Biochemist: A tryptophan stands out on a strand of this target, ribosomal-protein-alanine N-acetyltransferase from Myxococcota. How does our 78-residue minibinder meet it?

The target: MKRDATRPSVSLSQLTADAADDAALDEIDAVASAAFDVPQFSAREELRRPWTRCWVAREERRALAFLIAWHVADELHVLNVATCPAARRRGLATALMNRSLEYAQQQQVRLILLEVRRSNRAAIRLYRKLGFTAMGVRPRYYSDNGEDAVEMVLTLDPATGAVQPGRDEIRIEI

The starting binder: DLLEEVKEELEFMKENRDPSDRTANRLIDRIEEFLDKYESLAEKGYTEEAERRLEYVIKFMYTYHYYFRGGERPYRSR

This is the structural model for those sequences.
């Protein structure tokens, strides 16, 4: 079976407030709307905040996925990783997480933190492969269905950027 | 007294947040953890480590107030 070999490559870039025009912001909002069940997200409001860091994966000019994090003190808090449904299973979430990790290693970050639905086994496996470990559970954290969140952390040596070994503080069935 | 002001502000934040707002809850939890660490370290005499934790509390409170108060900065150079 033949496939069209002219698929464009995916590029990843950091989107800053200075570089974000209305079209770029609208595309991120469209990815959020497509990816989330109940998204109340504004990329414009996020990028006005000086601690917000944003990475976007694009195919040509079309945004396929994004990551929003907050860099506060020596911590990077990953708040959103979203991929439009048609672009899933292409490694975009992994690529975006790797870019945020590279940023953290260059910026003397000590901890990368996130929360993930307890039922989201694919995301938990992805984060564990990157070196995240479970540090706790937030009961009934997601208001739409009352689902627990798993709190996960990746620890870095801020002097070297090396990922440090971690242990799960709780048991998570995958 | 800065510590007392921080504790009073934290109680205000907890009483007035939307309890379903994940971002507000995350920031408040980090502030509480850093305050607990501050008090433990200060009690044991680790003054520099304790002061660093208080600096983190201030940075997280700044982030919270900016996020929830329309971009105003509650801690200016004072």
């Amino acid at each position: 079976m033949k496939r069209d070999a002219t698929r464009p490559s995916v590029s990843l870039s950091q989107l800053t407030a200075d570089a974000a025009d209305d079209a770029a912001l609208d595309e991120i909002d469209a990815v959020a709307s497509a990816a989330f069940d109940v998204p109340q997200f504004s990329a414009r409001e996020e990028l006005r905040r000086p601690w917000t860091r944003c990475w976007v994966a694009r195919e040509e000019r079309r945004a396929l996925a994004f990551l929003i994090a907050w860099h506060v003190a020596d911590e990077l808090h990953v708040l959103n990783v979203a991929t439009c449904p048609a672009a899933r299973r292409r490694g975009l979430a992994t690529a975006l997480m790797n870019r945020s990790l590279e940023y953290a290693q260059q910026q003397q970050v000590r901890l990368i933190l996130l929360e993930v639905r307890r039922s989201n086994r694919a995301a938990i496996r992805l984060y564990r492969k990157l070196g995240f470990t479970a540090m706790g559970v937030r009961p009934r954290y997601y208001s739409d269905n009352g689902e627990d969140a798993v709190e996960m952390v990746l620890t870095l040596d801020p002097a070297t950027g090396a990922v440090q070994p971690g242990r799960d503080e709780i048991r998570i069935e995958i | 007294d800065l510590l007392e002001e921080v504790k009073e502000e934290l109680e205000f934040m907890k009483e007035n947040r939307d309890p379903s707002d994940r971002t507000a809850n995350r920031l408040i939890d980090r502030i509480e953890e850093f305050l607990d660490k501050y008090e433990s370290l200060a009690e044991k005499g680790y003054t520099e480590e304790a002061e660093r934790r208080l600096e983190y509390v201030i940075k997280f409170m700044y982030t919270y107030h900016y996020y929830f108060r329309g971009g105003e900065r509650p801690y200016r150079s004072r």

Structural biologist: All structures and binding outcomes here are computed, not measured. That tryptophan is Trp70, and the binder's second and third helices both rest on it. The second also reaches target Glu115, Arg138 and Tyr141; the third, target loop residues Arg49, Trp51 and Ala73.

Biochemist: The first trial puts isoleucine in place of binder Leu27. What happens?

Structural biologist: It is predicted to bind worse. Leu27, on the second helix, leans on target Trp70, and the variant has no reliable placement. Branching nearer the backbone may fit poorly here.

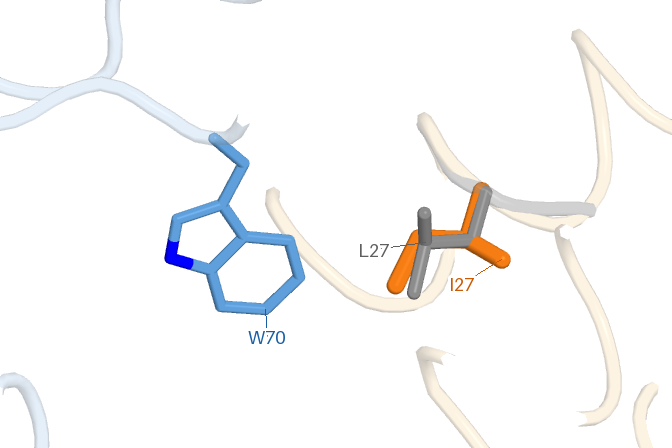
Isoleucine in place of Leu27, overlaid on the earlier pose by target Trp70, with the old side chain gray, the new orange and the target blue. Each close-up shows one of several predicted models, with close polar atoms joined by dashes; only those that persist from model to model count as bonds in the text.

Biochemist: And glutamate in place of Asp29, on the same helix?

Structural biologist: A predicted loss. Aspartate forms a salt bridge with target Arg138. Glutamate keeps the charge and adds length, but its contacts are too uncertain to explain the result.

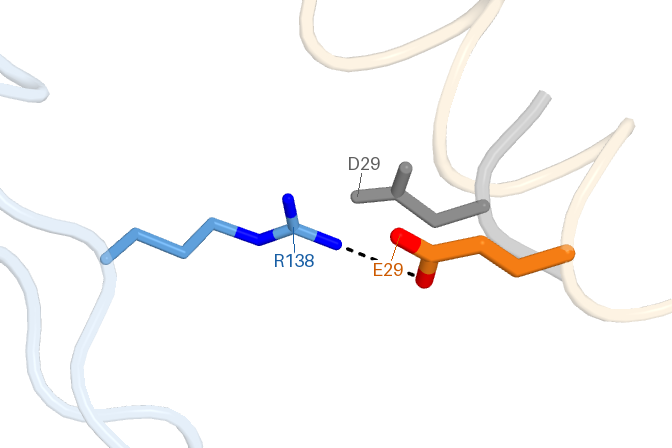
Glutamate in place of Asp29, beside target Arg138.

Biochemist: What about that glutamate with proline in place of Leu27 and alanine in place of Tyr67?

Structural biologist: Predicted binding is reduced, with no dependable pose. Proline may disrupt the helix, while alanine removes a third-helix ring that touches target Arg49 and Trp70.

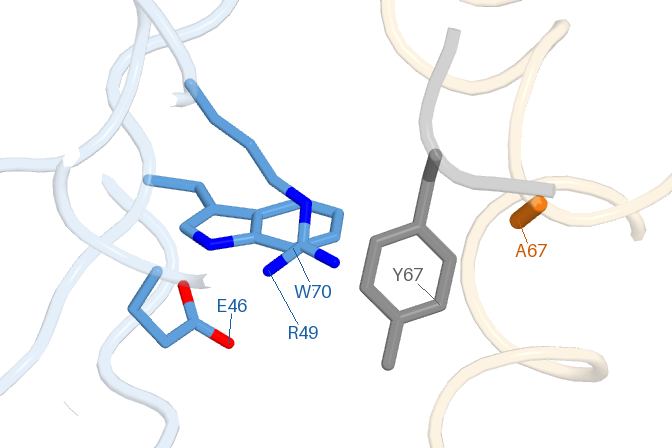
Alanine in place of Tyr67, overlaid on the earlier pose near target Arg49 and Trp70.

Biochemist: Arginine in place of Phe34?

Structural biologist: It is predicted to bind worse. This second-helix phenylalanine only grazes target Glu75, and the variant's position is unclear, so the cause remains open.

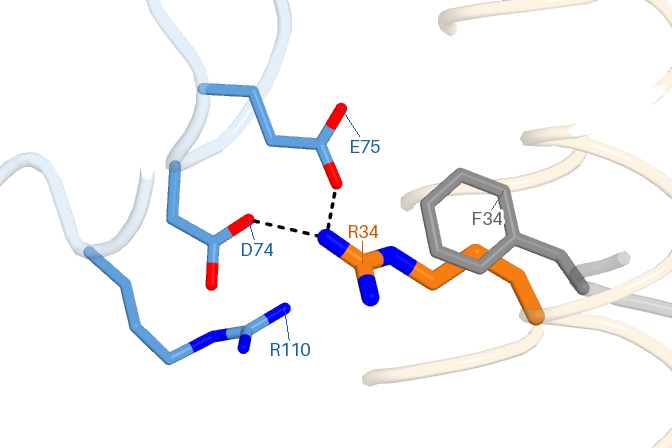
Arginine in place of Phe34, near target Asp74, Glu75 and Arg110.

Biochemist: How about lysine in place of Arg22, valine in place of Arg26 and phenylalanine in place of Tyr67?

Structural biologist: A predicted loss, with uncertain docking. On the second helix, Arg22 lies against target Tyr141 and Tyr142, and Arg26 pairs with target Glu115. Valine cannot keep that salt bridge, though any of the replacements could contribute.

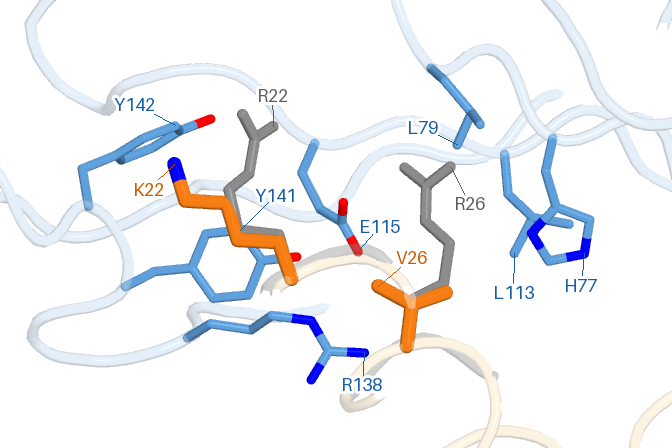
Valine in place of Arg26 and lysine in place of Arg22, overlaid on the earlier pose near target Glu115 and Tyr141.

Biochemist: On the third helix, aspartate in place of His65, phenylalanine in place of Tyr66 and glutamate in place of Tyr67?

Structural biologist: A large predicted gain, and this becomes the working design. Glu67 still touches target Arg49 and Trp70 and adds a salt bridge to that arginine. Phe66 keeps target Trp51 and trades Pro50 for Arg49, while position 65 has no steady contact either way. Elsewhere, binder Phe34 and Phe60 settle against target Glu75, though some other contacts lapse. The new charge pair plausibly helps, but its share isn't isolated.

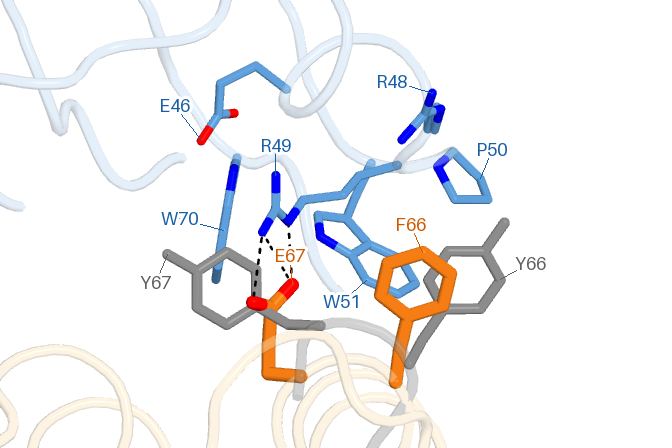
Glutamate in place of Tyr67 and phenylalanine in place of Tyr66, near target Arg49, Trp51 and Trp70.

Biochemist: From there, glutamine in place of Lys59?

Structural biologist: Predicted binding is improved, and the replacement stays. Both third-helix residues touch target Ala73, but glutamine also hydrogen-bonds to its backbone, which probably helps secure that loop.

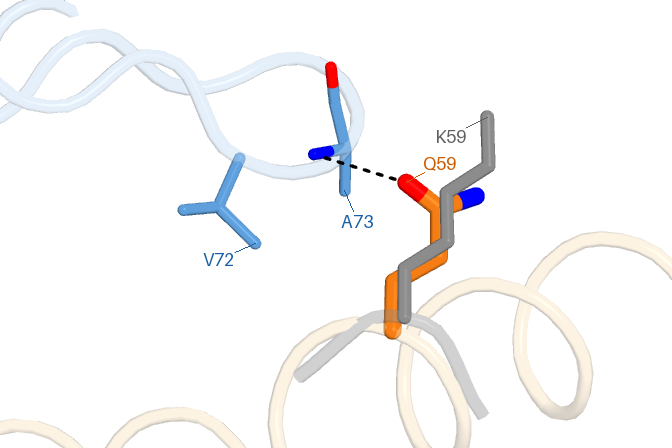
Glutamine in place of Lys59, beside target Val72 and Ala73.

Biochemist: What does lysine in place of Arg22 do alone?

Structural biologist: It is predicted to bind far worse. Lysine keeps target Tyr141 but loses Tyr142. Arginine's flat end may suit those rings better, at least in this version of the binder.

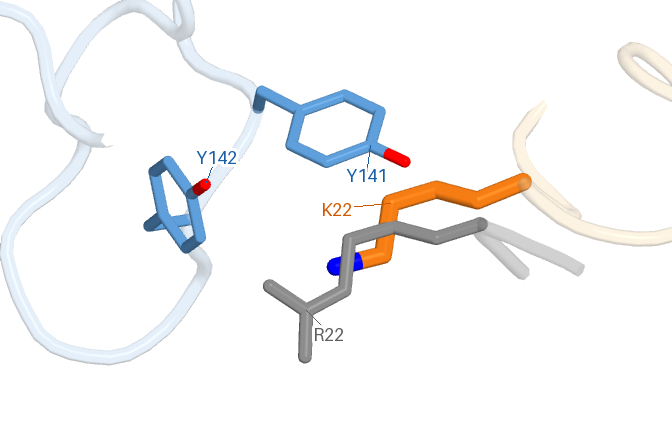
Lysine in place of Arg22, beside target Tyr141 and Tyr142.

Biochemist: Alanines in place of Asp29 and Phe66, with tyrosine in place of Phe60?

Structural biologist: A large predicted loss, and the binder shifts. Ala29 gives up the salt bridge to target Arg138; Ala66 keeps target Trp51 but loses Arg49. On the third helix, Tyr60 hydrogen-bonds to target Glu75 and His77, where phenylalanine simply rests against them. New hydrogen bonds evidently don't guarantee a gain.

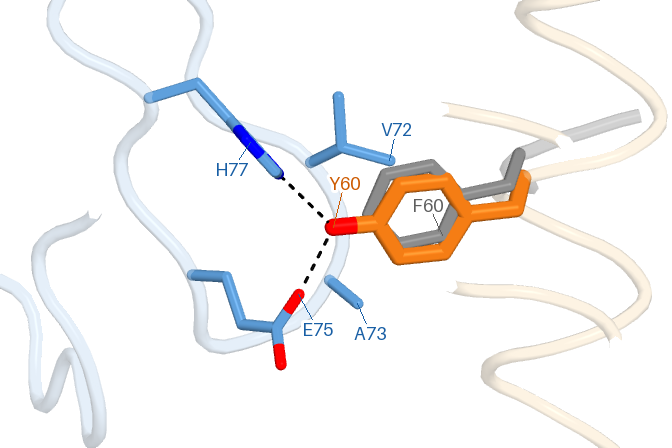
Tyrosine in place of Phe60, near target Val72, Glu75 and His77.

Biochemist: Glutamate in place of Arg26, isoleucine in place of Tyr56 and leucine in place of Phe60?

Structural biologist: Predicted binding is greatly reduced, without a trustworthy pose. Glu26 may repel target Glu115, and the other replacements remove rings lying against the target's Ala73 loop.

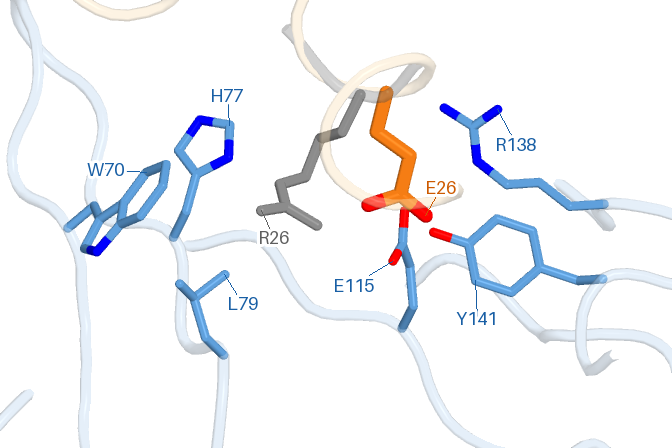
Glutamate in place of Arg26, overlaid on the earlier pose near target His77 and Glu115.

Biochemist: That same leucine, with asparagine in place of Gln59 and valine in place of Tyr62?

Structural biologist: A large predicted loss, and placement is uncertain. Tyr62 only brushes target Trp51, but shortening positions 59 and 60 may sacrifice the hydrogen bond and packing around target Ala73.

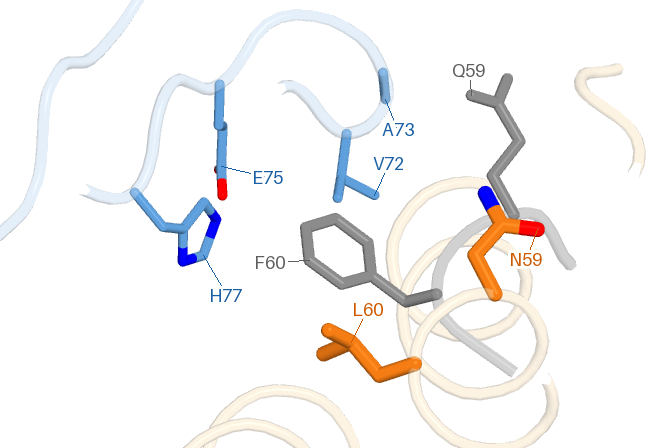
Leucine in place of Phe60 and asparagine in place of Gln59, near target Val72 and Ala73.

Biochemist: Isoleucine in place of Arg22, tyrosine in place of Arg26 and phenylalanine in place of Lys37?

Structural biologist: This is predicted to bind far worse, with no settled arrangement. Removing second-helix Lys37 could ease repulsion from target Arg110, but losing the arginines that meet target Tyr141, Tyr142 and Glu115 may outweigh that.

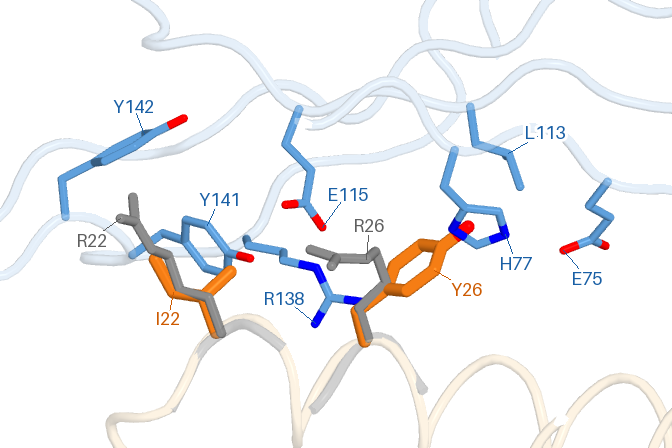
Tyrosine in place of Arg26 and isoleucine in place of Arg22, overlaid on the earlier pose near target Glu115 and Tyr141.

Biochemist: Valine in place of Leu27, with phenylalanines in place of Arg30 and Tyr56?

Structural biologist: Predicted binding is sharply reduced, and the new contacts are unresolved. Second-helix Arg30 forms a salt bridge with target Glu75, which phenylalanine cannot. Altered packing at target Trp70 and Asp74 could also matter.

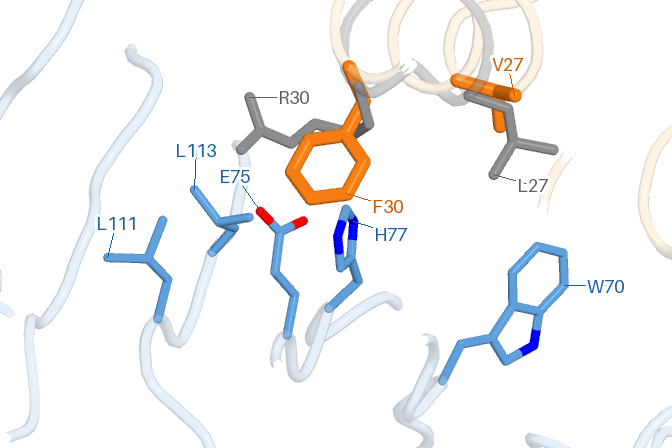
Phenylalanine in place of Arg30 and valine in place of Leu27, overlaid on the earlier pose near target Trp70 and Glu75.

Biochemist: Serine in place of Phe66?

Structural biologist: A large predicted loss, leaving the docking in doubt. The ring covers target Arg49 and Trp51, which small, polar serine probably cannot span.

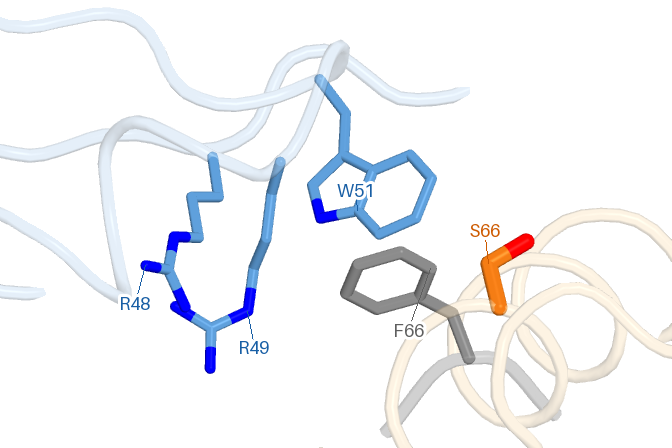
Serine in place of Phe66, near target Arg49 and Trp51.

Biochemist: Lysine in place of Arg22, glutamate in place of Asp29 and valine in place of Thr63?

Structural biologist: A predicted gain, and all three enter the working design. Lys22 loses target Tyr142 but hydrogen-bonds to the Tyr141 backbone, and Glu29 retains the salt bridge to target Arg138. On the third helix, Val63 keeps target Trp51 and Trp70 and adds Val72. Exchanging a hydroxyl for a methyl plausibly suits that hydrophobic patch. The other two each bring predicted losses alone in earlier designs, which points toward valine, but no trial isolates it.

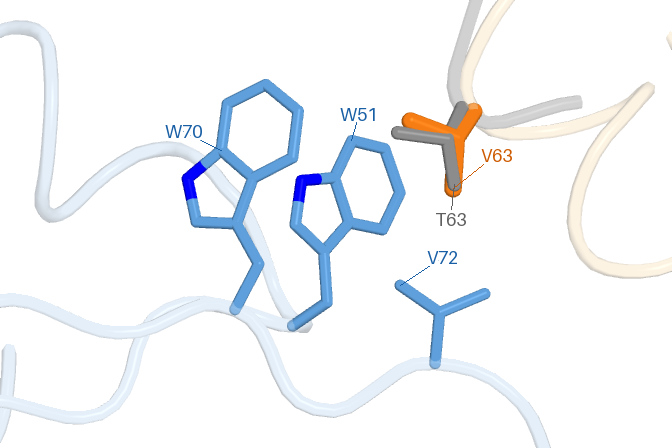
Valine in place of Thr63, among target Trp51, Trp70 and Val72.

Biochemist: Leucine in place of Lys22, glutamate in place of Tyr62 and tyrosine in place of Phe66?

Structural biologist: Predicted binding is essentially unchanged, so the working design stands. Leu22 touches target Tyr141 without the hydrogen bond, and Glu62 only skims target Trp51, where Tyr62 now sits closely. Tyr66 preserves contact with target Arg49 and Trp51, suggesting either ring can serve.

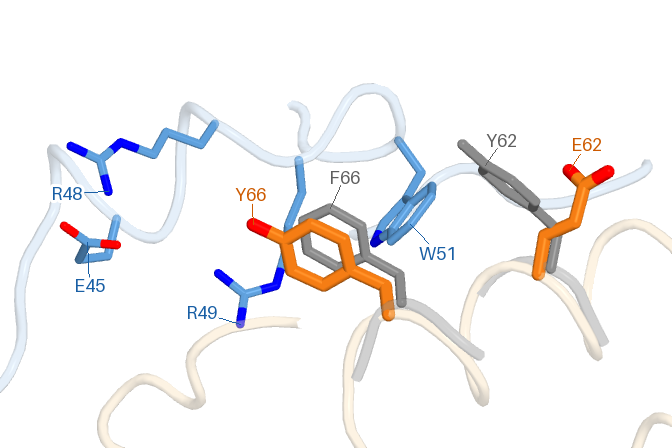
Tyrosine in place of Phe66 and glutamate in place of Tyr62, near target Arg49 and Trp51.

Biochemist: Which design comes out best?

Structural biologist: The one carrying Lys22, Glu29, Gln59, Val63, Asp65, Phe66 and Glu67, predicted to bind far better than the start.

Its sequence: DLLEEVKEELEFMKENRDPSDKTANRLIERIEEFLDKYESLAEKGYTEEAERRLEYVIQFMYVYDFEFRGGERPYRSR

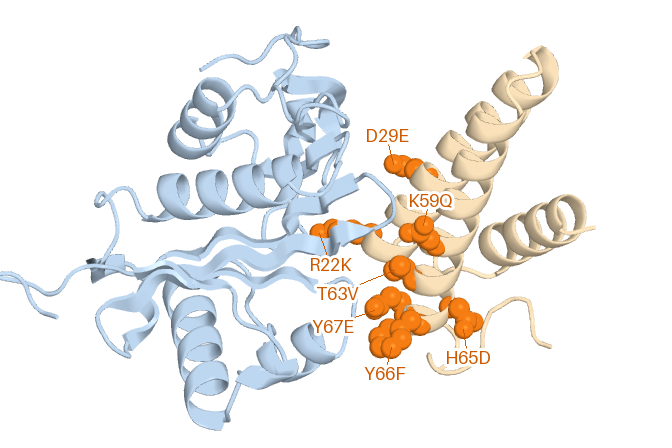
The final complex, with the target pale blue, the binder pale orange and side chains differing from the start as orange spheres.

Biochemist: So what does this target want from a binder?

Structural biologist: On the binder's third helix, the predictions favor an aromatic ring at 66 against target Arg49 and Trp51, and glutamine at 59 for the target's Ala73 backbone. Single replacements support both. Combined trials suggest valine at 63 by the tryptophans, glutamate at 67 opposite target Arg49, and keeping Tyr56 and Phe60.

On the second helix, they favor complementary charges: arginines at 26 and 30 for target Glu115 and Glu75, and an acid at 29 for target Arg138. Leucine is preferred at 27, while the choice at 22, against target Tyr141, depends on the accompanying residues. They argue against shrinking the rings at 60 and 66, removing those charge pairs, or assuming that a chemically similar replacement is harmless.